Engineer: The target is a globin from Pseudonocardiaceae, possibly one domain of a larger protein. Where is the site?

Analyst: It spans several helices and adjoining loops. All structures and outcomes here are model predictions, untested by experiment.

Engineer: The target sequence is: MPEQQSLYDRLGGIYAIAGAVDILVDRLFANASVNANEGVHAHHGDPANAPGYKFLVTAWSVQAAGGPQCYPGMDMVTAHETLKITDEQFDAVALEISSTLNFCGVPTPEHTEFMEIIESYRSEVVEQRPKVA

The starting antibody Fv is: VH: DVQLQESGPSLVKPSQTLSLTCSVTGDSISKKFWSWIRKFPGNRLEYMGYVGPGGGAYYNPSLKSRISITRDTSKNQYYLDLNSVTTEDTATYYCANKRLKYWGQGTLVTVSA VL: DIVLTQSPATLSVTPGNSVSLSCRASQSVEYALHWYQQKSHESPRLLIKYVNTLLSGIPSRFSGSGSGTDFTLSINSVETEDFGMYFCQQAYGEIRTFGGGTKLEIK

This is the structural model for those sequences.
Amino acid sequence: MPEQQSLYDRLGGIYAIAGAVDILVDRLFANASVNANEGVHAHHGDPANAPGYKFLVTAWSVQAAGGPQCYPGMDMVTAHETLKITDEQFDAVALEISSTLNFCGVPTPEHTEFMEIIESYRSEVVEQRPKVA
Amino acid sequence: DVQLQESGPSLVKPSQTLSLTCSVTGDSISKKFWSWIRKFPGNRLEYMGYVGPGGGAYYNPSLKSRISITRDTSKNQYYLDLNSVTTEDTATYYCANKRLKYWGQGTLVTVSA
Amino acid sequence: DIVLTQSPATLSVTPGNSVSLSCRASQSVEYALHWYQQKSHESPRLLIKYVNTLLSGIPSRFSGSGSGTDFTLSINSVETEDFGMYFCQQAYGEIRTFGGGTKLEIK
């Protein structure tokens, strides 16, 4: 098969991704209508957790984009199962991600590809469990 | 309705590369995650890894330098390559989605001289 | 690695009786524990996801319980079609692991 640069490489590797994640997590922590960050599965209630969440989101993004297999956290789909994520909540986080990519000057092809990865999680994380009566 | 079907050789010689194809119907593979699992003689199941929407893959560390999972979205297929096989790689190989709800029928691959 | 230990390895039961199958995890997997049935010459079939949520089409005689490290699959009034292998599987980590299985066989 012909080799292509990974999305990870086209996003500029770990330093560029970490820089974007630094901005993203700060925006998510400051966004009153968005209060989840794990996968954004992070708990936002304690600012002391921000460095850890930035690390986990960076590692996840690196791996999801085709970089090194370095994400040590809970499986992203599993982590969402207790959160009962709605489509509206998913949209709010996706908009913050998209806005951050634009702010960082990510070109349209790479922006689109990364957002497709994010959107692929919608069907897996918004899926409702049967309601217990 | 998602259906998965494994295809490839049933016999591979030691030191060769085991190559399998999973054909998916009823859904597009381009925006979802797809896995390979194998079952050894004696009923032990091993999760081998997955490939995702950006073409990125994640592998069981026990297989790390020997495994490659790739995809071809135009054919709606994804692939397993396992290098340098030994008789200990003899197993039934399954393709499945990430949540392990939809499984292929499985294909037995025997590694033998 | 998160190791799942299933017991007993083999469980012999007369149809109509009830059974429980155990799965213990080497570390907490919270609620991320699934159960599969596999009959001879078939692919694994997902029975229960996330401890206690039955998949569509699975008979109500199947139920699951537990959390953290200790989990149980229960079959109330076993029927002849229930004989086969049962596996637990954790979905907590990105590297899924399976238990060694319990063979449910006719007594």
């Amino acid at each position: 098969m012909p080799e292509q640069q990974s999305l990870y490489d086209r996003l500029g590797g770990i330093y560029a991704i970490a820089g974007a994640v630094d901005i993203l997590v700060d925006r998510l922590f400051a966004n009153a209508s968005v209060n989840a960050n794990e996968g954004v599965h992070a708990h936002h209630g304690d600012p002391a957790n921000a460095p850890g969440y930035k690390f986990l989101v960076t590692a996840w993004s690196v791996q999801a984009a085709g970089g090194p297999q370095c994400y040590p956290g809970m499986d992203m789909v599993t982590a969402h199962e207790t959160l009962k994520i709605t489509d509206e909540q998913f949209d709010a986080v996706a908009l913050e991600i998209s806005s951050t990519l634009n702010f960082c000057g990510v070109p349209t092809p790479e922006h689109t590809e990364f957002m497709e990865i994010i959107e692929s999680y919608r069907s897996e994380v918004v899926e409702q469990r049967p309601k217990v009566a | 309705d998602v259906q998965l079907q494994e295809s490839g050789p049933s016999l591979v010689k030691p030191s060769q590369t085991l190559s399998l194809t999973c054909s998916v119907t009823g859904d597009s593979i381009s925006k979802k995650f797809w896995s390979w699992i194998r079952k050894f003689p004696g009923n032990r199941l091993e999760y081998m890894g997955y490939v995702g929407p950006g073409g990125g893959a994640y592998y069981n560390p026990s297989l790390k330098s020997r495994i490659s999972i790739t995809r071809d979205t135009s054919k709606n297929q994804y692939y397993l390559d396992l290098n340098s096989v030994t008789t200990e790689d003899t197993a039934t190989y399954y393709c499945a989605n990430k949540r392990l709800k939809y499984w292929g029928q499985g294909t037995l691959v025997t590694v033998s001289a | 690695d998160i190791v799942l230990t299933q017991s007993p390895a083999t469980l012999s039961v007369t149809p109509g009786n009830s059974v429980s199958l155990s799965c213990r995890a080497s570390q907490s997997v919270e609620y991320a524990l699934h159960w599969y049935q596999q009959k001879s010459h078939e692919s694994p079939r997902l029975l229960i996801k996330y401890v206690n949520t039955l998949l569509s089409g699975i008979p109500s005689r199947f139920s699951g319980s537990g959390s953290g490290t200790d989990f149980t699959l229960s079959i109330n009034s076993v029927e002849t079609e229930d004989f086969g292998m049962y596996f637990c599987q954790q979905a907590y980590g990105e590297i899924r692991t399976f238990g060694g299985g319990t063979k449910l066989e006719i007594k």

Numbering is sequential along each chain. H: and L: mark the binder's heavy and light chains; unprefixed residues are the target's.

In CDR-H3, H:Arg99 forms salt bridges with Glu81 and Glu127, and touches Glu124, hydrogen-bonding to its backbone. Is predicted binding worse after H:Arg99Leu?

Analyst: Yes, it is worse, with no reliable pose. Leucine probably cannot satisfy this acidic patch. The starting design remains the incumbent, our best so far.

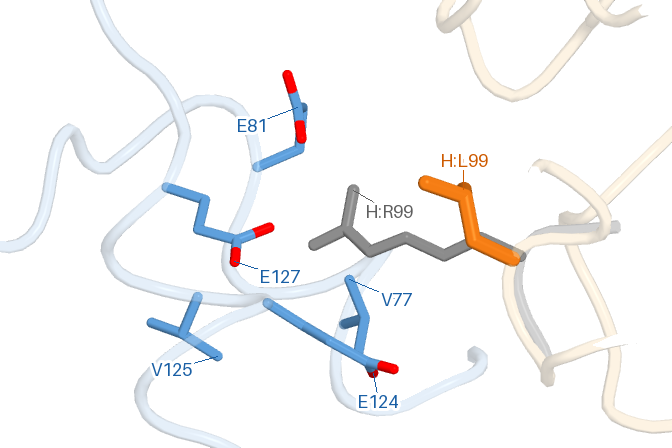
H:Arg99Leu near Glu81, Glu124 and Glu127, with the old side chain gray, the new one orange and target residues blue. Here and below, any dashes link polar atoms that lie close in one sampled model; the description keeps to bonds found in a majority of the models.

Engineer: H:Lys31 in CDR-H1 grazes Ser120, and L:Thr53 in CDR-L2 rests against Pro130. Which way does H:Lys31Leu/L:Thr53Met move binding?

Analyst: Downward, in the prediction. The mutant's placement is uncertain, and these light contacts don't explain the loss.

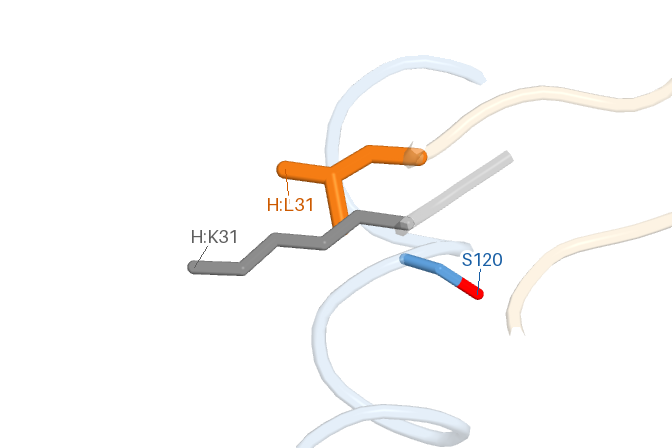
H:Lys31Leu beside Ser120.

Engineer: Back to H:Arg99 among its glutamates. Briefly: H:Arg99Lys and binding?

Analyst: It is predicted to improve it, giving a new incumbent. Lysine keeps the backbone hydrogen bond and forms salt bridges with Glu81 and Glu124, leaving Glu127. Its smaller charged tip may fit this pair better.

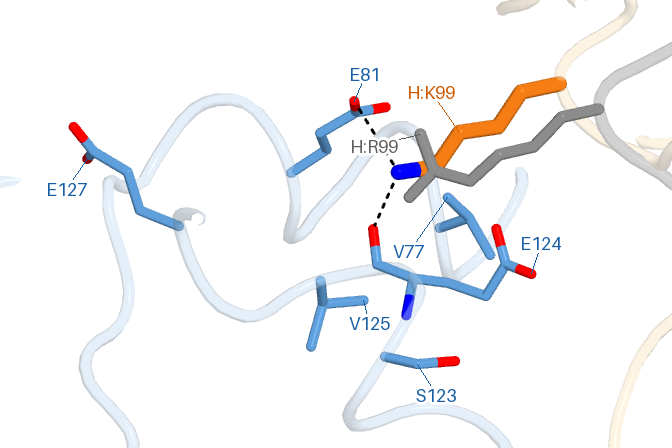
H:Arg99Lys with Glu81, Glu124 and Glu127.

Engineer: L:Gly93 in CDR-L3 only brushes Asp75. Is L:Gly93Pro a gain-of-affinity change?

Analyst: No, predicted affinity falls sharply. Proline merely skims Gly73 and Asp75. Its ring may distort the backbone that neighbouring L:Tyr92 uses to bind Asp75.

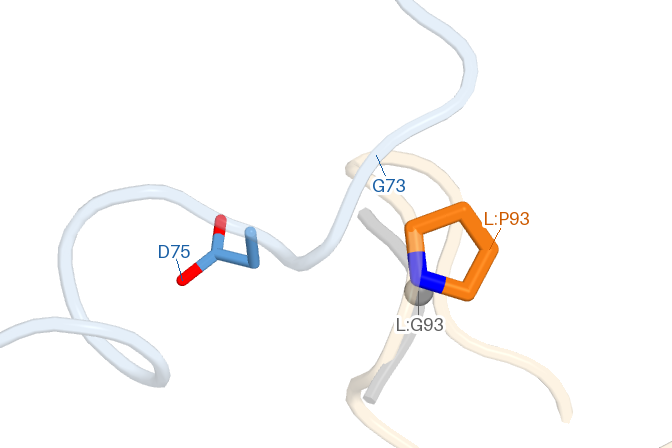
L:Gly93Pro near Gly73 and Asp75.

Engineer: H:Lys98 in CDR-H3 pairs with Asp75 and lies against Val77. Is H:Lys98His a worse binder than the incumbent?

Analyst: Yes, it is predicted to bind worse. Histidine touches Glu124 instead, and L:Arg96 loses some contact with Asp75. Shorter and mostly neutral, histidine seems unable to replace the salt bridge.

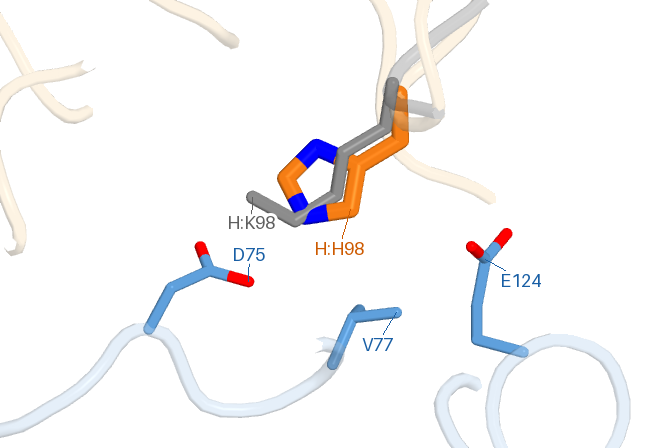
H:Lys98His with Asp75, Val77 and Glu124.

Engineer: H:Phe33 in CDR-H1 meets Tyr121. L:Tyr50 in CDR-L2 covers Thr78, Glu81 and Thr82, hydrogen-bonding to Glu81. Which direction for H:Phe33Val/L:Tyr50Arg?

Analyst: Downward: modelled binding deteriorates. Valine makes no lasting contact. Arginine gains a salt bridge with Glu81 but leaves Thr78, while framework residue L:Lys49 loses its own bridge to Glu81. The charges may simply trade places as packing suffers, though either change could be responsible.

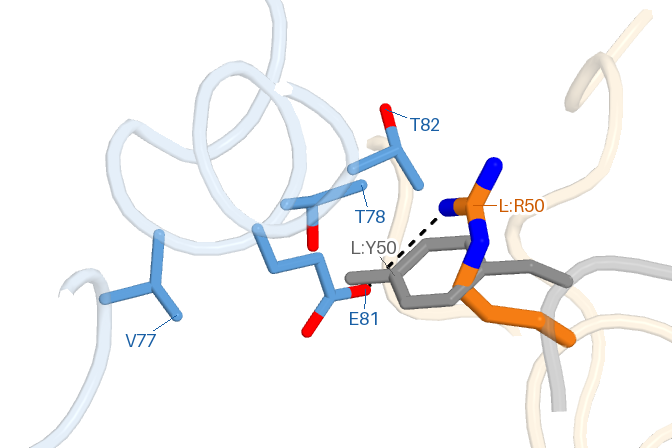
L:Tyr50Arg with Thr78, Glu81 and Thr82.

Engineer: H:Lys99 bridges Glu81 and Glu124. What does H:Lys99His do to binding?

Analyst: It impairs predicted binding. Histidine touches Val77 and hydrogen-bonds to Glu124, but the salt bridges go, as do the bonds from L:Lys49 and L:Tyr50 to Glu81. A full positive charge seems important here.

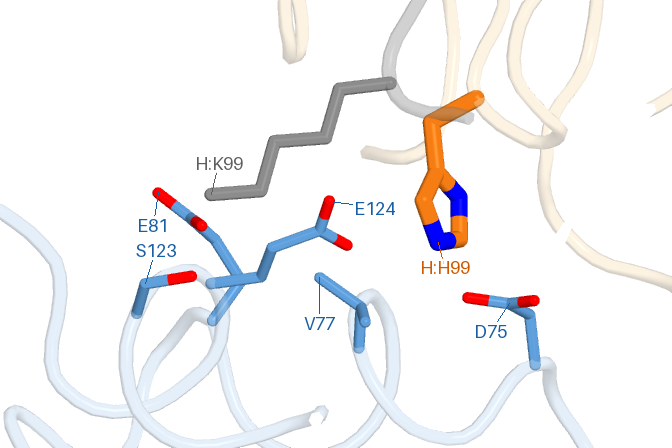
H:Lys99His with Val77, Glu81 and Glu124.

Engineer: H:Tyr58 in CDR-H2 lies against Gln63 and Gln69. Does H:Tyr58Ile gain affinity?

Analyst: Yes, predicted affinity improves, and this becomes the incumbent. Isoleucine touches the same glutamines, so the contacts don't explain the gain, but tyrosine appears dispensable.

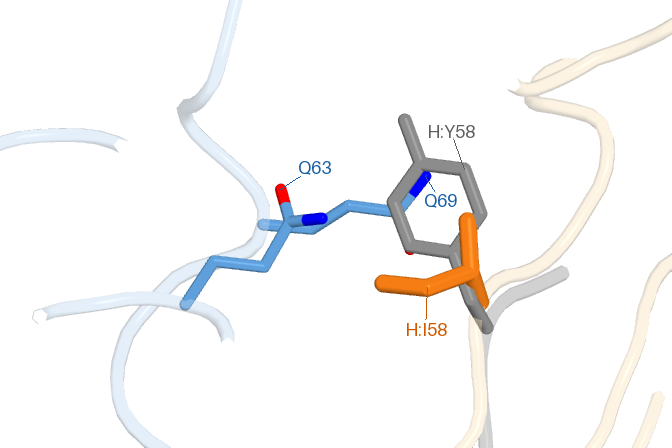
H:Tyr58Ile beside Gln63 and Gln69.

Engineer: With H:Phe33 against Tyr121 and H:Ile58 against those glutamines, is binding worse after H:Phe33Ile/H:Ile58Thr?

Analyst: No, it is predicted to be better, and both carry forward. Isoleucine keeps the Tyr121 contact that the shorter valine lacked. Threonine hydrogen-bonds to Gln63 while still touching Gln69, and H:Lys99 gains contact with Val77. Either change could account for the improvement.

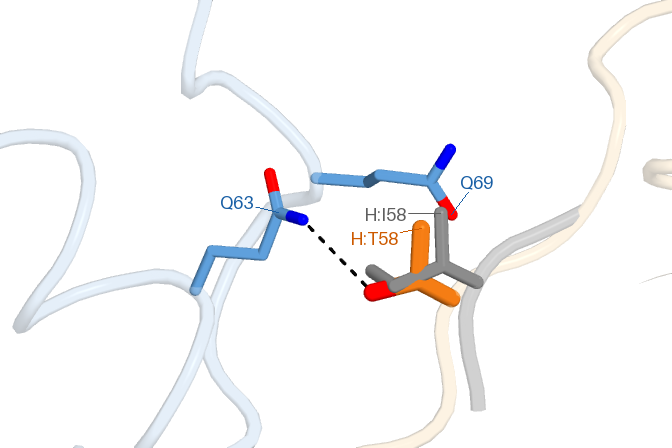
H:Ile58Thr beside Gln63 and Gln69.

Engineer: H:Gly56 in CDR-H2 scarcely reaches Gln63 and Ala64, H:Thr58 bonds to Gln63, and L:Arg96 in CDR-L3 pairs with Asp75. Which way does H:Gly56Ile/H:Thr58Phe/L:Arg96Lys go?

Analyst: Upward: computed binding improves, making this the incumbent. Isoleucine reaches Leu7 and Ala65, phenylalanine lies against both glutamines without the hydrogen bond, and lysine keeps the Asp75 salt bridge. Newly buried hydrophobic surface is a plausible reason, but no change is isolated.

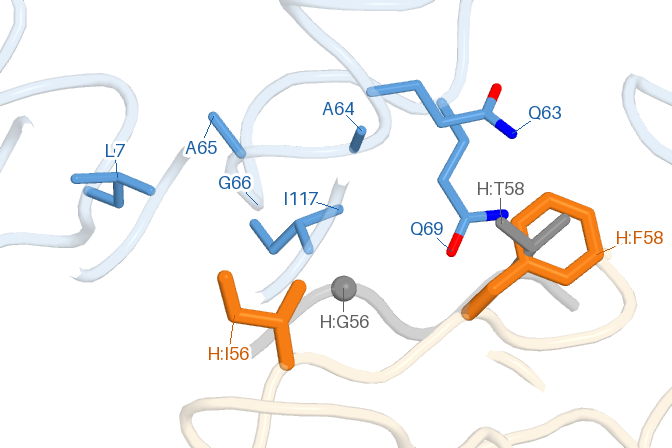
H:Gly56Ile/H:Thr58Phe with Leu7, Gln63, Ala65 and Gln69.

Engineer: H:Lys32 in CDR-H1 grazes Ser120 and Ser123, H:Lys99 bridges Glu81 and Glu124, and L:Lys96 pairs with Asp75. Briefly: H:Lys32Tyr/H:Lys99Asn/L:Lys96His?

Analyst: It severely impairs predicted binding. Tyrosine just brushes Ser123, asparagine hydrogen-bonds to Glu124, and histidine hardly reaches Asp75. The salt bridges at 99 and 96 vanish, along with that of L:Lys49. Stripping positive charge from an acidic site is the likely cause.

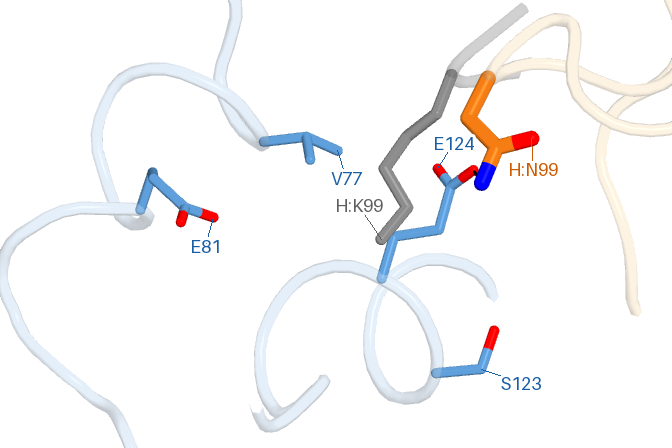
H:Lys99Asn with Val77, Glu81 and Glu124.

Engineer: H:Lys99 again holds its glutamates, while L:Tyr92 in CDR-L3 leans on Met74 and bonds backbone to backbone with Asp75. Is H:Lys99Arg/L:Tyr92Ser a gain in affinity?

Analyst: No, predicted affinity drops steeply, and the pose moves. Arginine still bridges Glu81 and Glu124, but serine loses Met74 and Asp75 and only skims Thr82. Losing that aromatic anchor probably matters, although arginine already fared worse than lysine and may share the blame.

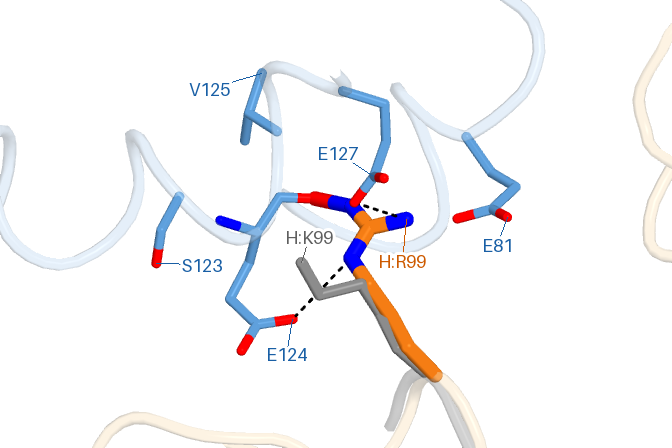
H:Lys99Arg with Glu81, Glu124 and Glu127, the old binder laid onto the new pose.

Engineer: The backbone of L:Ala91 in CDR-L3 hydrogen-bonds to Thr78. Is L:Ala91His worse than the incumbent?

Analyst: Yes, far worse in the prediction, with no dependable pose. So close a backbone approach probably leaves no room for a ring.

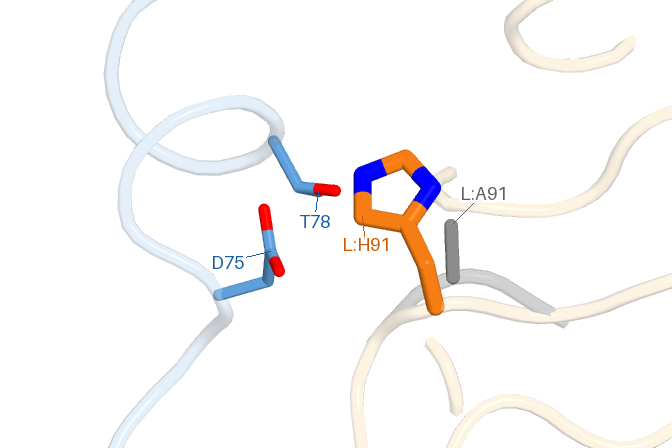
L:Ala91His near Asp75 and Thr78, the mutant laid onto the earlier design's pose.

Engineer: L:Tyr31 in CDR-L1 contacts Met74 and Thr78, hydrogen-bonding to the latter's backbone. Which direction for L:Tyr31Asn?

Analyst: Steeply downward for predicted binding, and the placement becomes uncertain. Asparagine presumably lacks the reach and surface to replace tyrosine.

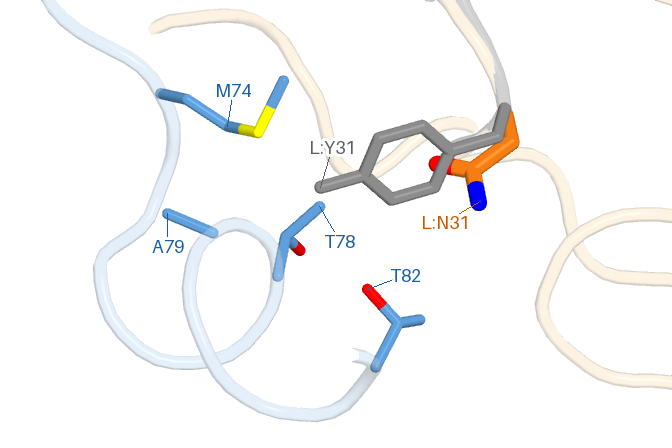
L:Tyr31Asn near Met74 and Thr78, the mutant laid onto the earlier design's pose.

Engineer: H:Phe58 meets the glutamines, H:Lys98 holds Asp75 and Val77, and L:Glu94 in CDR-L3 bonds to Gln63 while sitting near the like-charged Asp75. Briefly: H:Phe58Glu/H:Lys98Ser/L:Glu94Gln?

Analyst: It greatly impairs predicted binding. The new glutamate and glutamine both hydrogen-bond to Gln63, and the glutamine touches Tyr71. Serine bonds to Glu124, abandoning Asp75, and H:Ile56 loses Leu7. The missing salt bridge may outweigh any relief of repulsion, consistent with H:Lys98His, but the changes can't be separated.

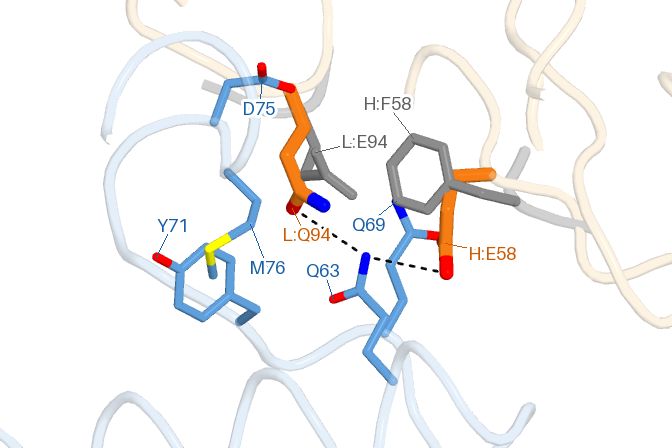
L:Glu94Gln/H:Phe58Glu with Gln63, Gln69, Tyr71 and Asp75.

Engineer: Which design is best overall?

Analyst: The one carrying H:Phe33Ile/H:Gly56Ile/H:Tyr58Phe/H:Arg99Lys/L:Arg96Lys. It is predicted to bind far better than the start, with a confidently modelled interface.

Its sequence is: VH: DVQLQESGPSLVKPSQTLSLTCSVTGDSISKKIWSWIRKFPGNRLEYMGYVGPGGIAFYNPSLKSRISITRDTSKNQYYLDLNSVTTEDTATYYCANKKLKYWGQGTLVTVSA VL: DIVLTQSPATLSVTPGNSVSLSCRASQSVEYALHWYQQKSHESPRLLIKYVNTLLSGIPSRFSGSGSGTDFTLSINSVETEDFGMYFCQQAYGEIKTFGGGTKLEIK

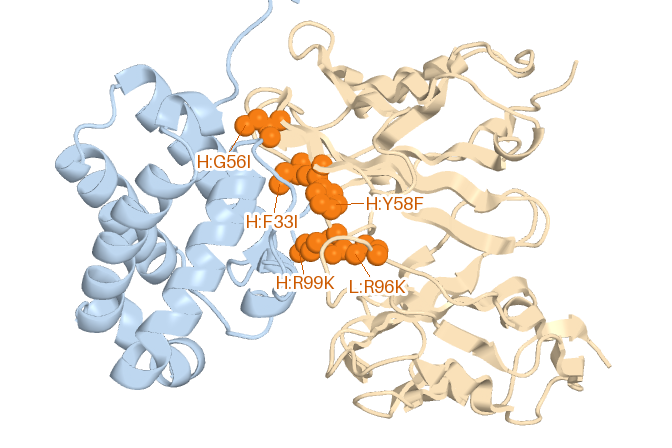
The whole final complex, with the target pale blue, the binder pale orange and side chains that differ from the start as orange spheres.

Engineer: What does this target want from a binder?

Analyst: The predictions favor positive charge facing its acidic residues: H:Lys98 and L:Lys96 at Asp75, H:Lys99 between Glu81 and Glu124, and L:Lys49 at Glu81. At H:99, lysine beats arginine.

They favor tyrosines at L:31, L:50 and L:92 over Met74, Thr78 and Glu81, with small L:Ala91 and flexible L:Gly93 allowing a close backbone approach.

Hydrophobic contact completes the interface: H:Ile33 at Tyr121, H:Pro53 at Ile117 and H:Ile56 at Leu7 and Ala65, though both isoleucines arrive alongside other changes. H:58 accepts varied uncharged side chains against Gln63 and Gln69.

They argue against neutralizing the interface lysines, replacing those tyrosines with small polar residues, or putting bulk at L:91 or proline at L:93.